Nanobody variants against a Bacteroidota DUF493 family protein

Target, a DUF493 family protein: MTEDELKKFKEKLVETTTFPSVYMFKFIVPSEHRNIALVENLFEEEADIHTKESESGKYISITATQVAMNAEEILHIYKKASEVKGIIFL

Starting nanobody (VHH): QLQLVESGGGLVQAGGSMRLSCAASRNIFNYEMGWHRQAPGKQRELVAKILADSIDYADSVKGRFTISRDNTKNTVYLQMNSLKVEDTAVYYCAADLGILDETYWGQGTQVTVSS

The predicted pose of the binder on its target:
């Protein structure tokens, strides 16, 4: 994501979300053990994390649910997640 | 801003084949990429879309059209086989970044199928 896209996403979050909120992150990464670990390390220990391999086995879907106290906590996770090569945000 | 440029359109006889290309100005891997078309006097309709390994087609093109992407070239393709006169339309490339509910559009390329 570009900085402009992150700013637009922040504006959308602030307009549509009342904090604190339970937020569900949905990511798709290329199927490599490193990518799973990189994404899982973005979340707090209490996060509810589920992974599922795609039918082709080329991708892994990661769903993580945790409480966010403000938009900045969500944006921080998306910013760090953007460093994962080939990540897709759902 | 993401820019999309379609190419490969033109005139083709019914039953023929054509391949459209959509060149993106930057990496498109994390976008849902798609092809839409608009025939004269009709609304723009989805033809095909691709995100990761998930692909969807409109019923009218299933089995005849194939969407694909080459992320190393920032390019999306639409292979169109067994073309029909009703496939005549302007074809648009689209990129959707779902978390923003924003769609980027190309300028379109004309496809004309003659009988």
């Amino acid at each position: 994501m570009t900085e402009d896209e992150l700013k637009k996403f922040k504006e959308k979050l602030v307009e549509t979300t009342t904090f604190p909120s339970v937020y569900m992150f949905k990511f798709i990464v290329p199927s490599e053990h490193r990518n799973i670990a990189l994404v899982e390390n973005l979340f707090e220990e209490e996060a509810d994390i589920h992974t599922k391999e795609s039918e082709s086995g080329k991708y892994i879907s990661i769903t993580a649910t945790q409480v966010a106290m403000n938009a900045e906590e969500i944006l921080h996770i998306y910013k760090k997640a953007s460093e994962v090569k080939g990540i897709i945000f759902l | 801003q993401l820019q999309l440029v379609e190419s490969g359109g033109g005139l083709v006889q019914a039953g023929g084949s054509m391949r459209l290309s959509c060149a993106a100005s930057r990496n498109i891997f994390n976008y849902e990429m798609g092809w839409h078309r608009q025939a004269p006097g009709k609304q723009r309709e989805l033809v095909a879309k691709i995100l990761a390994d998930s692909i969807d087609y409109a019923d009218s093109v299933k089995g005849r059209f194939t969407i694909s992407r080459d992320n190393t070239k920032n390019t999306v393709y639409l292979q169109m086989n067994s073309l029909k006169v009703e496939d005549t339309a302007v074809y648009y490339c689209a990129a959707d970044l779902g978390i923003l509910d924003e769609t980027y559009w190309g300028q379109g390329t004309q496809v004309t199928v003659s009988s």

The site had a helical side, with target E5, K8, F9, K12 and Y78, and a side of loop and strand, with target S54, S56, Y59 and the C-terminal stretch G86 to L90. Numbering is sequential along each chain and follows no antibody scheme.

In the starting design, CDR3 laid L97, I99 and L100 against the helical side, while its D101 and E102 formed salt bridges with target K12 and K8. CDR1 reached target E5 through R26 and Y31. In CDR2, L51 rested on target I88, A52 and D53 lay against target Y59, and D53 hydrogen-bonded to both target serines.

All structures were models, and the effects on binding were predicted from them, not measured. Each candidate was made from the best design so far, called the parent, and compared with it.

Candidate 1. D101Y replaced the CDR3 aspartate that formed a salt bridge with target K12. Carrying D101Y, the binder was predicted to interact with the target far more weakly than the parent did. The variant could not be placed reliably, so its contacts were unknown. Loss of the charge pair, the bulk of the ring, or both may have been responsible.

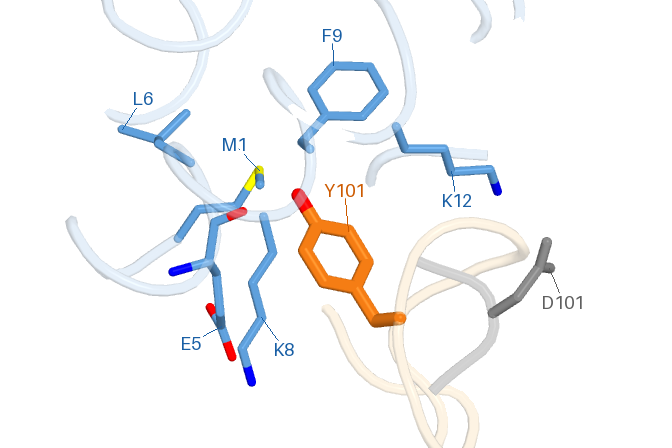
D101Y laid onto the parent's pose near target K8, F9 and K12, with the old side chain gray, the new one orange and target residues blue. Throughout, dashed lines are the polar contacts of just the one model drawn; only those that persist from model to model count as bonds in the text.

Candidate 2. Y31L exchanged the CDR1 tyrosine that hydrogen-bonded to target E5. By the model's reckoning, this variant was a weaker binder than the parent. No dependable pose emerged. Leucine lacks both the hydroxyl and the flat aromatic ring, and this result alone could not say which mattered.

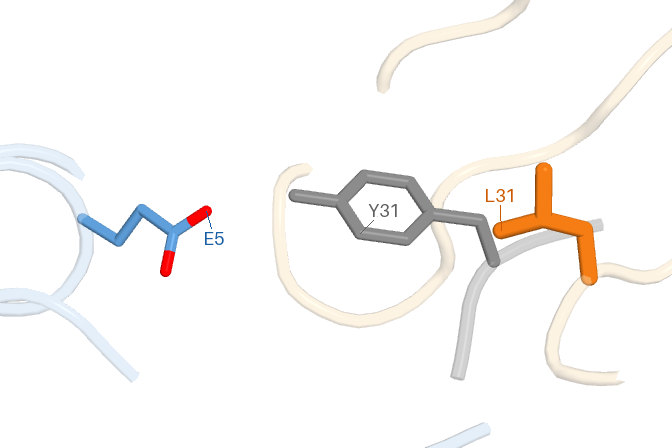
The binder's Y31L replacement beside target E5.

Candidate 3. N30M changed a CDR1 asparagine that only grazed target M1, I87 and I88. With N30M in place, predicted binding rose, and the candidate became the parent. The methionine packed against target F89, and binder L97 gained a contact with target M1. A longer, flexible, nonpolar side chain probably reached a hydrophobic surface that asparagine could not use.

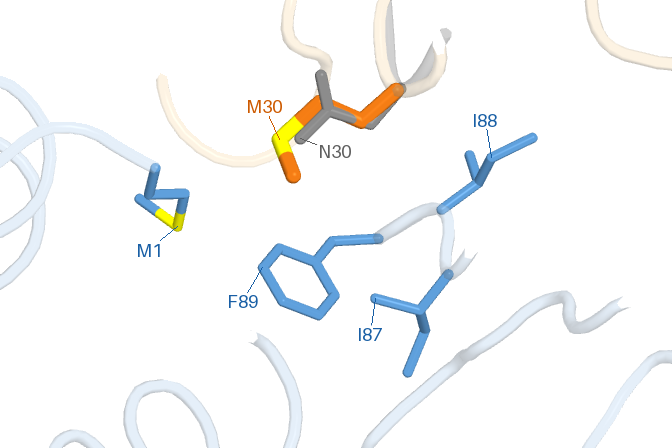
N30M among target M1, I87, I88 and F89.

Candidate 4. D53L replaced the CDR2 aspartate that hydrogen-bonded to target S56 and lay against that serine and target Y59. The modelled interaction of the D53L binder was far weaker than the parent's. Leucine touched target K58 and Y59 but could accept no hydrogen bond. Nonpolar contact was apparently a poor substitute for a carboxylate beside this polar loop.

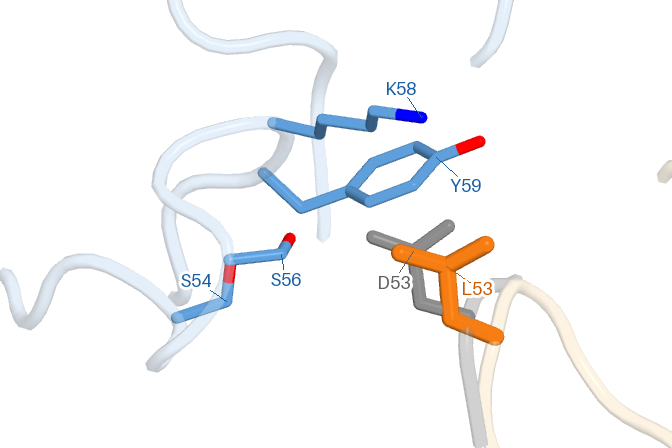
D53L with target S54, S56, K58 and Y59.

Candidate 5. F29I altered a CDR1 phenylalanine in marginal contact with target I88. The model rated the variant a stronger binder than the parent, and the replacement was carried forward. Isoleucine settled against target G86. Glycine leaves the main chain accessible, and a compact branched side chain may have fitted there better than a ring.

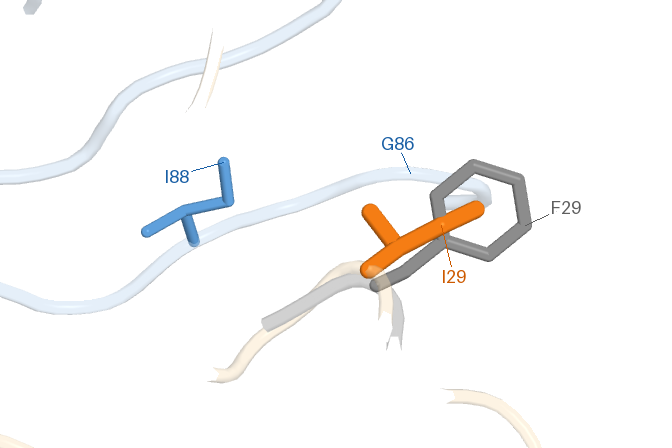
F29I next to target G86 and I88.

Candidate 6. G98P replaced a CDR3 glycine that had no consistent contact with the target. With proline there, computed binding increased, making this the new parent. The ring packed against target L90. Proline also restricts the backbone, so it may have steadied the loop that presented binder L97, I99 and L100.

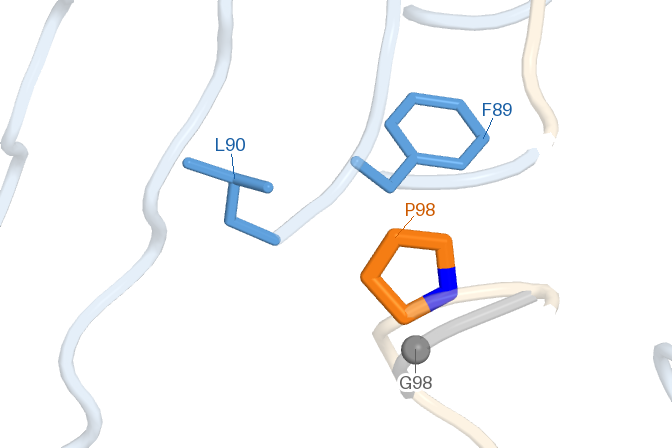
G98P beside target F89 and L90.

Candidate 7. Y31F removed the hydroxyl from the CDR1 tyrosine that hydrogen-bonded to target E5. Carrying Y31F, the binder formed a predicted interaction that roughly matched the parent's, and the parent was retained. Phenylalanine only brushed target E5. Taken with Y31L, this suggested that the ring mattered more than the hydrogen bond, perhaps as a support for the binder's own loops.

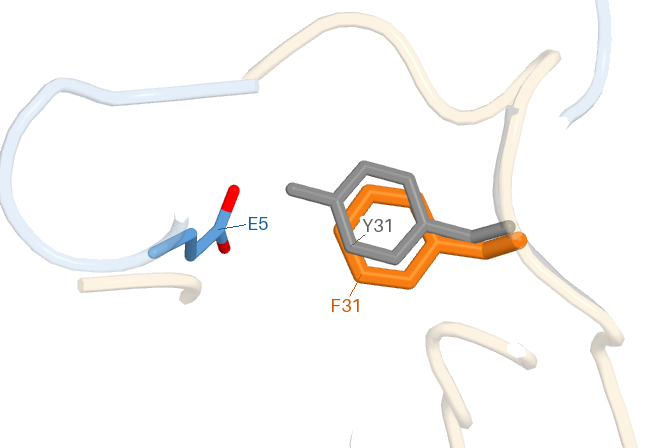
The binder's Y31F replacement near target E5.

Candidate 8. M30K/Y31F changed the CDR1 methionine lying on target M1 and F89, along with the tyrosine bonded to target E5. By the model's estimate, the variant bound more weakly than the parent. The lysine formed a salt bridge with target E5, while the phenylalanine made no lasting contact. Binder R26 lost its own bridge to that glutamate, and binder I29 and L97 left target G86 and M1, respectively. Since Y31F alone had been neutral, the lysine was the likely cause: it seemed to give up nonpolar packing only to compete for an acid that already had a partner.

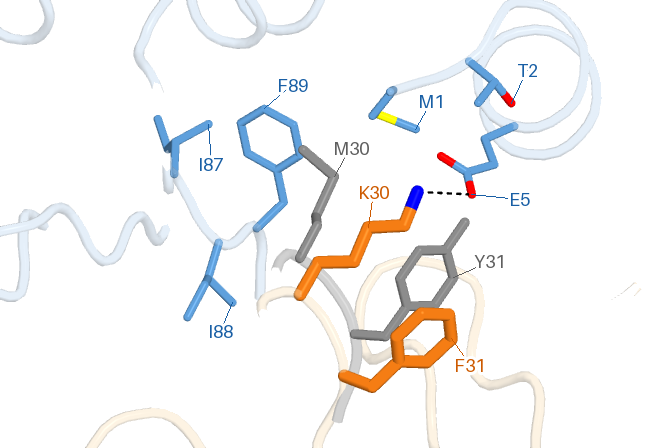
M30K/Y31F with target M1, E5 and I87 to F89.

Candidate 9. E102D shortened the CDR3 glutamate that lay against target K8 and formed a salt bridge with it. With E102D in place, predicted binding stayed about level, so the parent was unchanged. Aspartate kept the salt bridge without the packing, which suggested that side-chain length mattered little while the charges still paired.

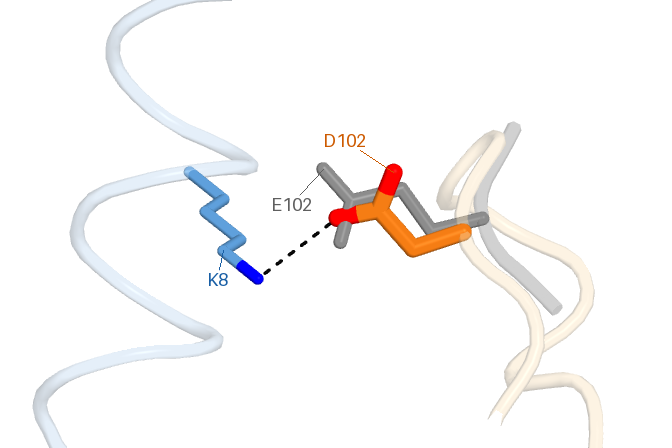
E102D opposite target K8.

Candidate 10. L51I swapped the CDR2 leucine resting on target I88 for its isomer. The resulting interaction was computed to be about as strong as the parent's, and leucine stayed. Isoleucine covered the same target residue, so this hydrophobic contact appeared to tolerate either branching pattern.

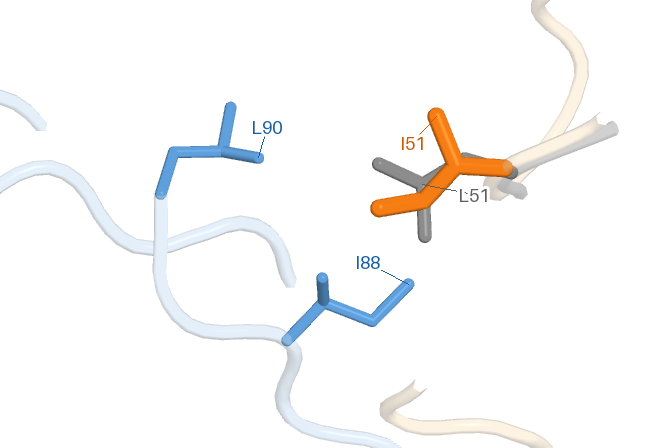
L51I with target I88 and L90.

Candidate 11. I29V/M30S trimmed two CDR1 residues, the isoleucine on target G86 and the methionine on target M1 and F89. The model judged the variant a weaker binder than the parent. Valine still reached target G86, while serine traded the methionine's packing for a hydrogen bond to the backbone of target I87. That trade was a plausible cost, although neither replacement was tested alone.

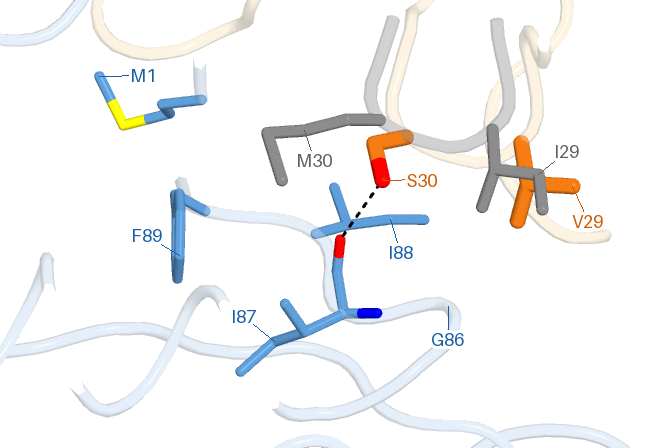
I29V/M30S beside target M1 and G86 to F89.

Candidate 12. I29F/M30G changed the same CDR1 pair, which in the parent touched target G86, M1 and F89. With both replacements in place, predicted binding fell. Phenylalanine lay on target G86 and I88, glycine scarcely reached target I88, and binder Y104 lost a hydrogen bond to target E5. Both changes removed residues favored earlier, so either could have contributed.

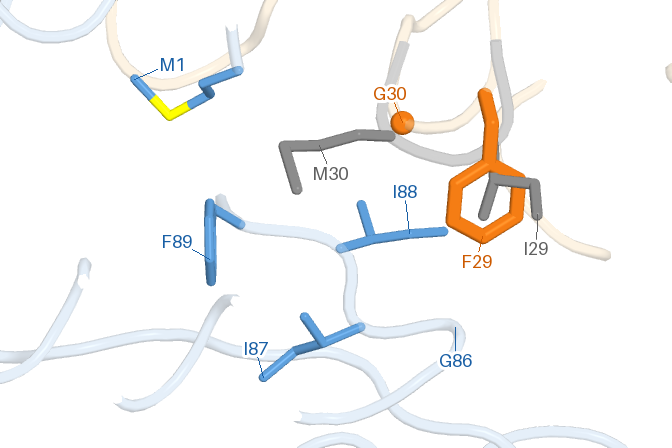
I29F/M30G with target M1 and G86 to F89.

Candidate 13. A52I enlarged the CDR2 alanine that sat against target Y59. Carrying A52I, the binder had a weaker modelled interaction than the parent. Isoleucine reached target I28 and I88 as well as Y59, but binder L51 came off target I88 and binder D53 lost its hydrogen bond to target S54. The larger side chain probably gained its contacts by displacing its neighbors.

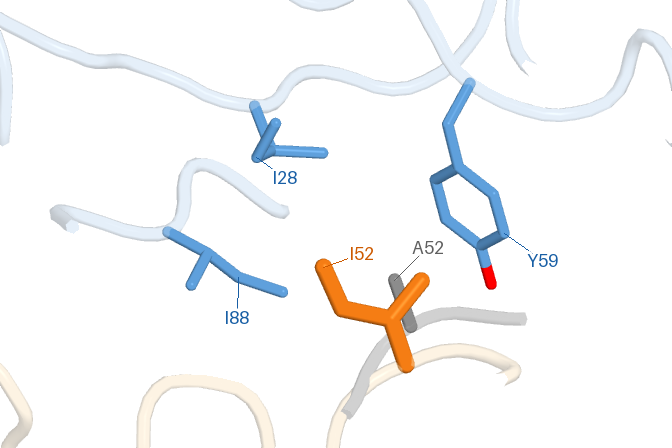
A52I among target I28, Y59 and I88.

Candidate 14. Y31F/D96L changed the CDR1 tyrosine bonded to target E5 and a CDR3 aspartate with no persistent target contact. By the model's reckoning, the variant was a stronger binder than the parent, and both replacements were carried forward. Phenylalanine only skimmed target E5, and leucine likewise held no regular contact with the target. Binder L97 left target M1, while binder I99 lost its backbone hydrogen bond to target K12 and its contact with target L90. Y31F alone had been neutral on the same parent, which pointed to D96L, but the contacts did not explain the gain. An effect on the shape of CDR3 was one possibility.

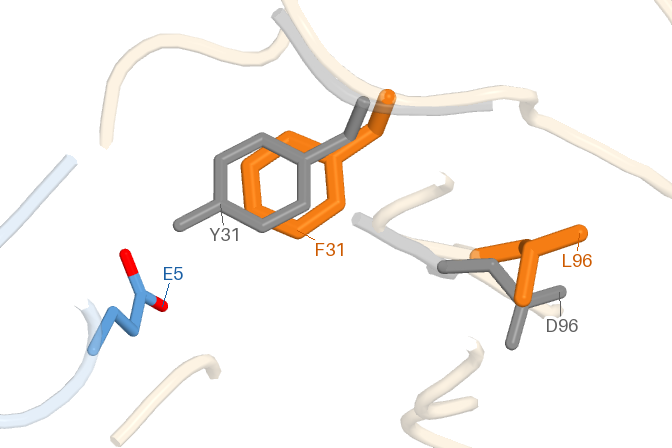
Y31F/D96L shown with target E5.

Candidate 15. L51S put a small polar residue in place of the CDR2 leucine on target I88. With L51S, computed binding fell sharply below the parent's. Serine made no sustained target contact, and binder D53 no longer packed against target S56. Since isoleucine had been tolerated, the position seemed to need a nonpolar side chain large enough to cover target I88.

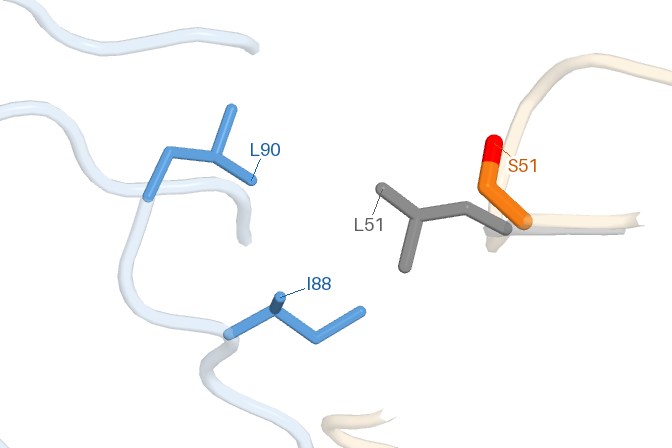
L51S near target I88 and L90.

Candidate 16. D53Y replaced the CDR2 aspartate that hydrogen-bonded to target S54 and S56 and leaned on target Y59. The D53Y binder was predicted to engage the target more weakly than the parent. Tyrosine kept only the contact with target Y59. As with D53L, the likely cost was the loss of a short hydrogen-bond acceptor suited to the serine hydroxyls.

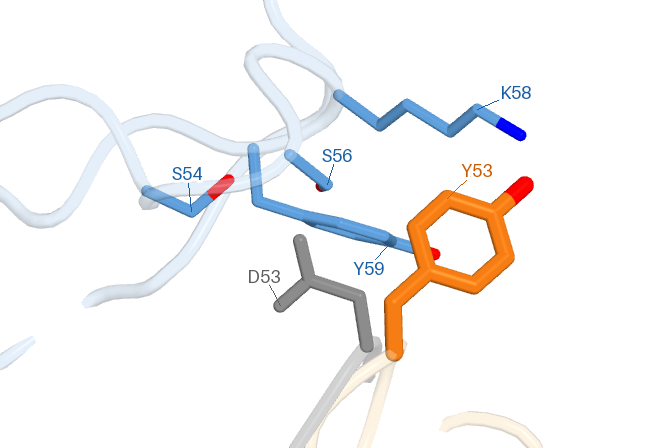
D53Y beside target S54, S56, K58 and Y59.

Candidate 17. L100R changed the CDR3 leucine that lay against target E5, K8 and F9. The model ranked the variant a far weaker binder than the parent. Its pose was too uncertain to assign contacts. A long, positively charged side chain would plausibly be a poor match for the ring of target F9 and the like charge of target K8.

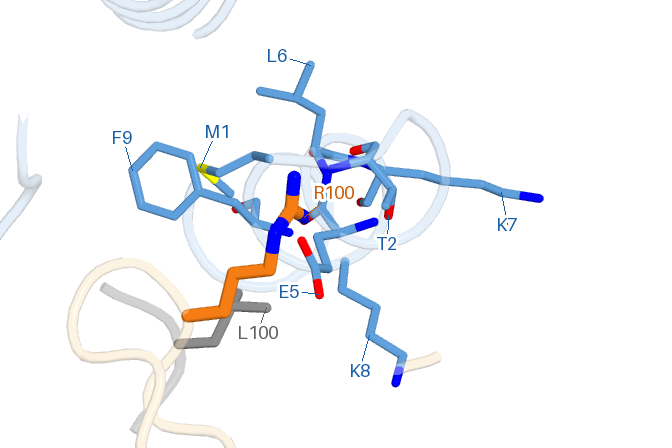
L100R laid onto the parent's pose near target E5, K8 and F9.

Candidate 18. I99R replaced the CDR3 isoleucine nestled among target M1, F9, Y78 and F89. With I99R in place, predicted binding dropped below the parent's. Arginine packed against target F9, Y78, F89 and L90 and hydrogen-bonded to target Y23 and Y78. Binder L100 gained contact with target M1 and lost it with target K8. The new bonds probably failed to repay the cost of placing a charge in a largely aromatic pocket.

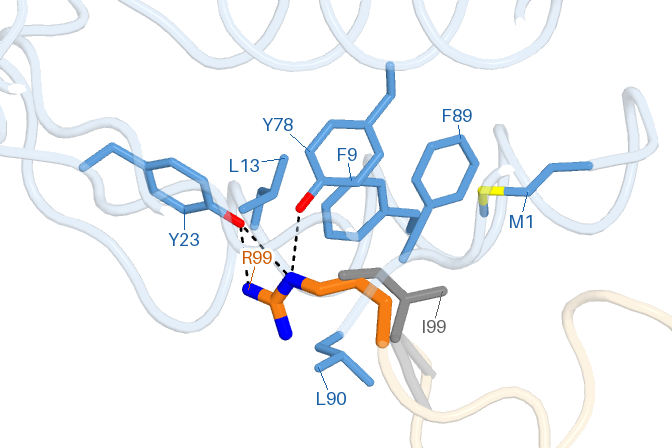
I99R among target M1, F9, Y23, Y78, F89 and L90.

Candidate 19. M30W exchanged the CDR1 methionine, which in this parent touched target M1, I87 and F89. Carrying M30W, the binder formed a far weaker predicted interaction than the parent. Tryptophan hydrogen-bonded to the backbone of target I87 but did not reproduce the packing. Binder I29 also left target G86, and binder Y104 lost its bond to target E5. The rigid indole was probably too large for a space to which methionine could adapt.

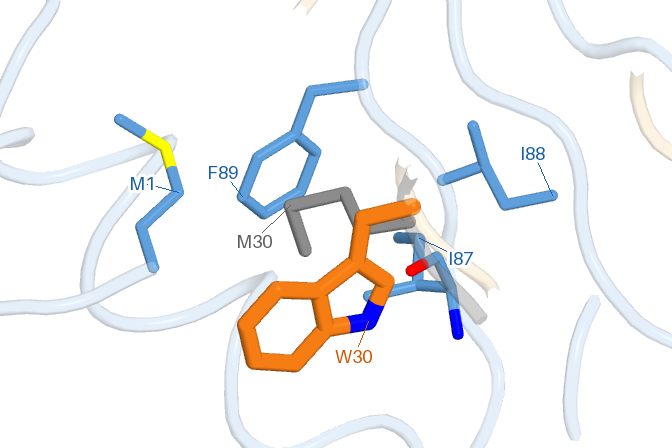
M30W with target M1, I87, I88 and F89.

The best design overall was candidate 14, which carried F29I/N30M/Y31F/D96L/G98P and was predicted to bind far better than the starting nanobody.

Final sequence: QLQLVESGGGLVQAGGSMRLSCAASRNIIMFEMGWHRQAPGKQRELVAKILADSIDYADSVKGRFTISRDNTKNTVYLQMNSLKVEDTAVYYCAALLPILDETYWGQGTQVTVSS

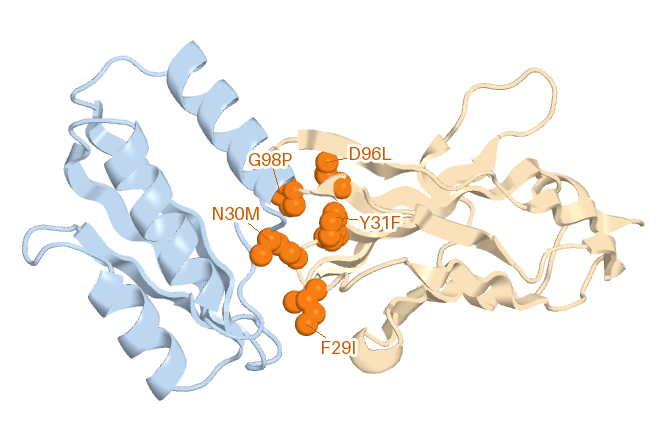
The final complex, with the target pale blue, the binder pale orange and the side chains that differ from the start as orange spheres.

The final interface was modelled with confidence, and the predictions favored a nonpolar core. In CDR3, that meant I99 in the pocket formed by target M1, F9, Y78 and F89, L97 and L100 along the target helix, and P98 on target L90. Along the target's C-terminal stretch, they favored a compact branched residue at binder position 29, a flexible methionine at 30, and leucine or isoleucine at 51. An aromatic ring at binder position 31 and leucine at 96 were also preferred, despite little or no target contact.

Polar contacts surrounded this core. The predictions favored binder D53 against target S54 and S56, with a small alanine beside it at 52, and accepted either acid at binder position 102 opposite target K8. Binder R26 and Y104 engaged target E5, and framework Q1 reached target D4, though none of these was varied. Aspartate was strongly preferred to tyrosine at binder position 101, although its starting salt bridge was not among the final contacts.

The predictions disfavored positive charge at binder positions 30, 99 and 100, added bulk at 30 and 52, a small polar residue at 51, and loss of the aspartate at 53. New hydrogen bonds and salt bridges did not pay where they disturbed the existing hydrophobic packing.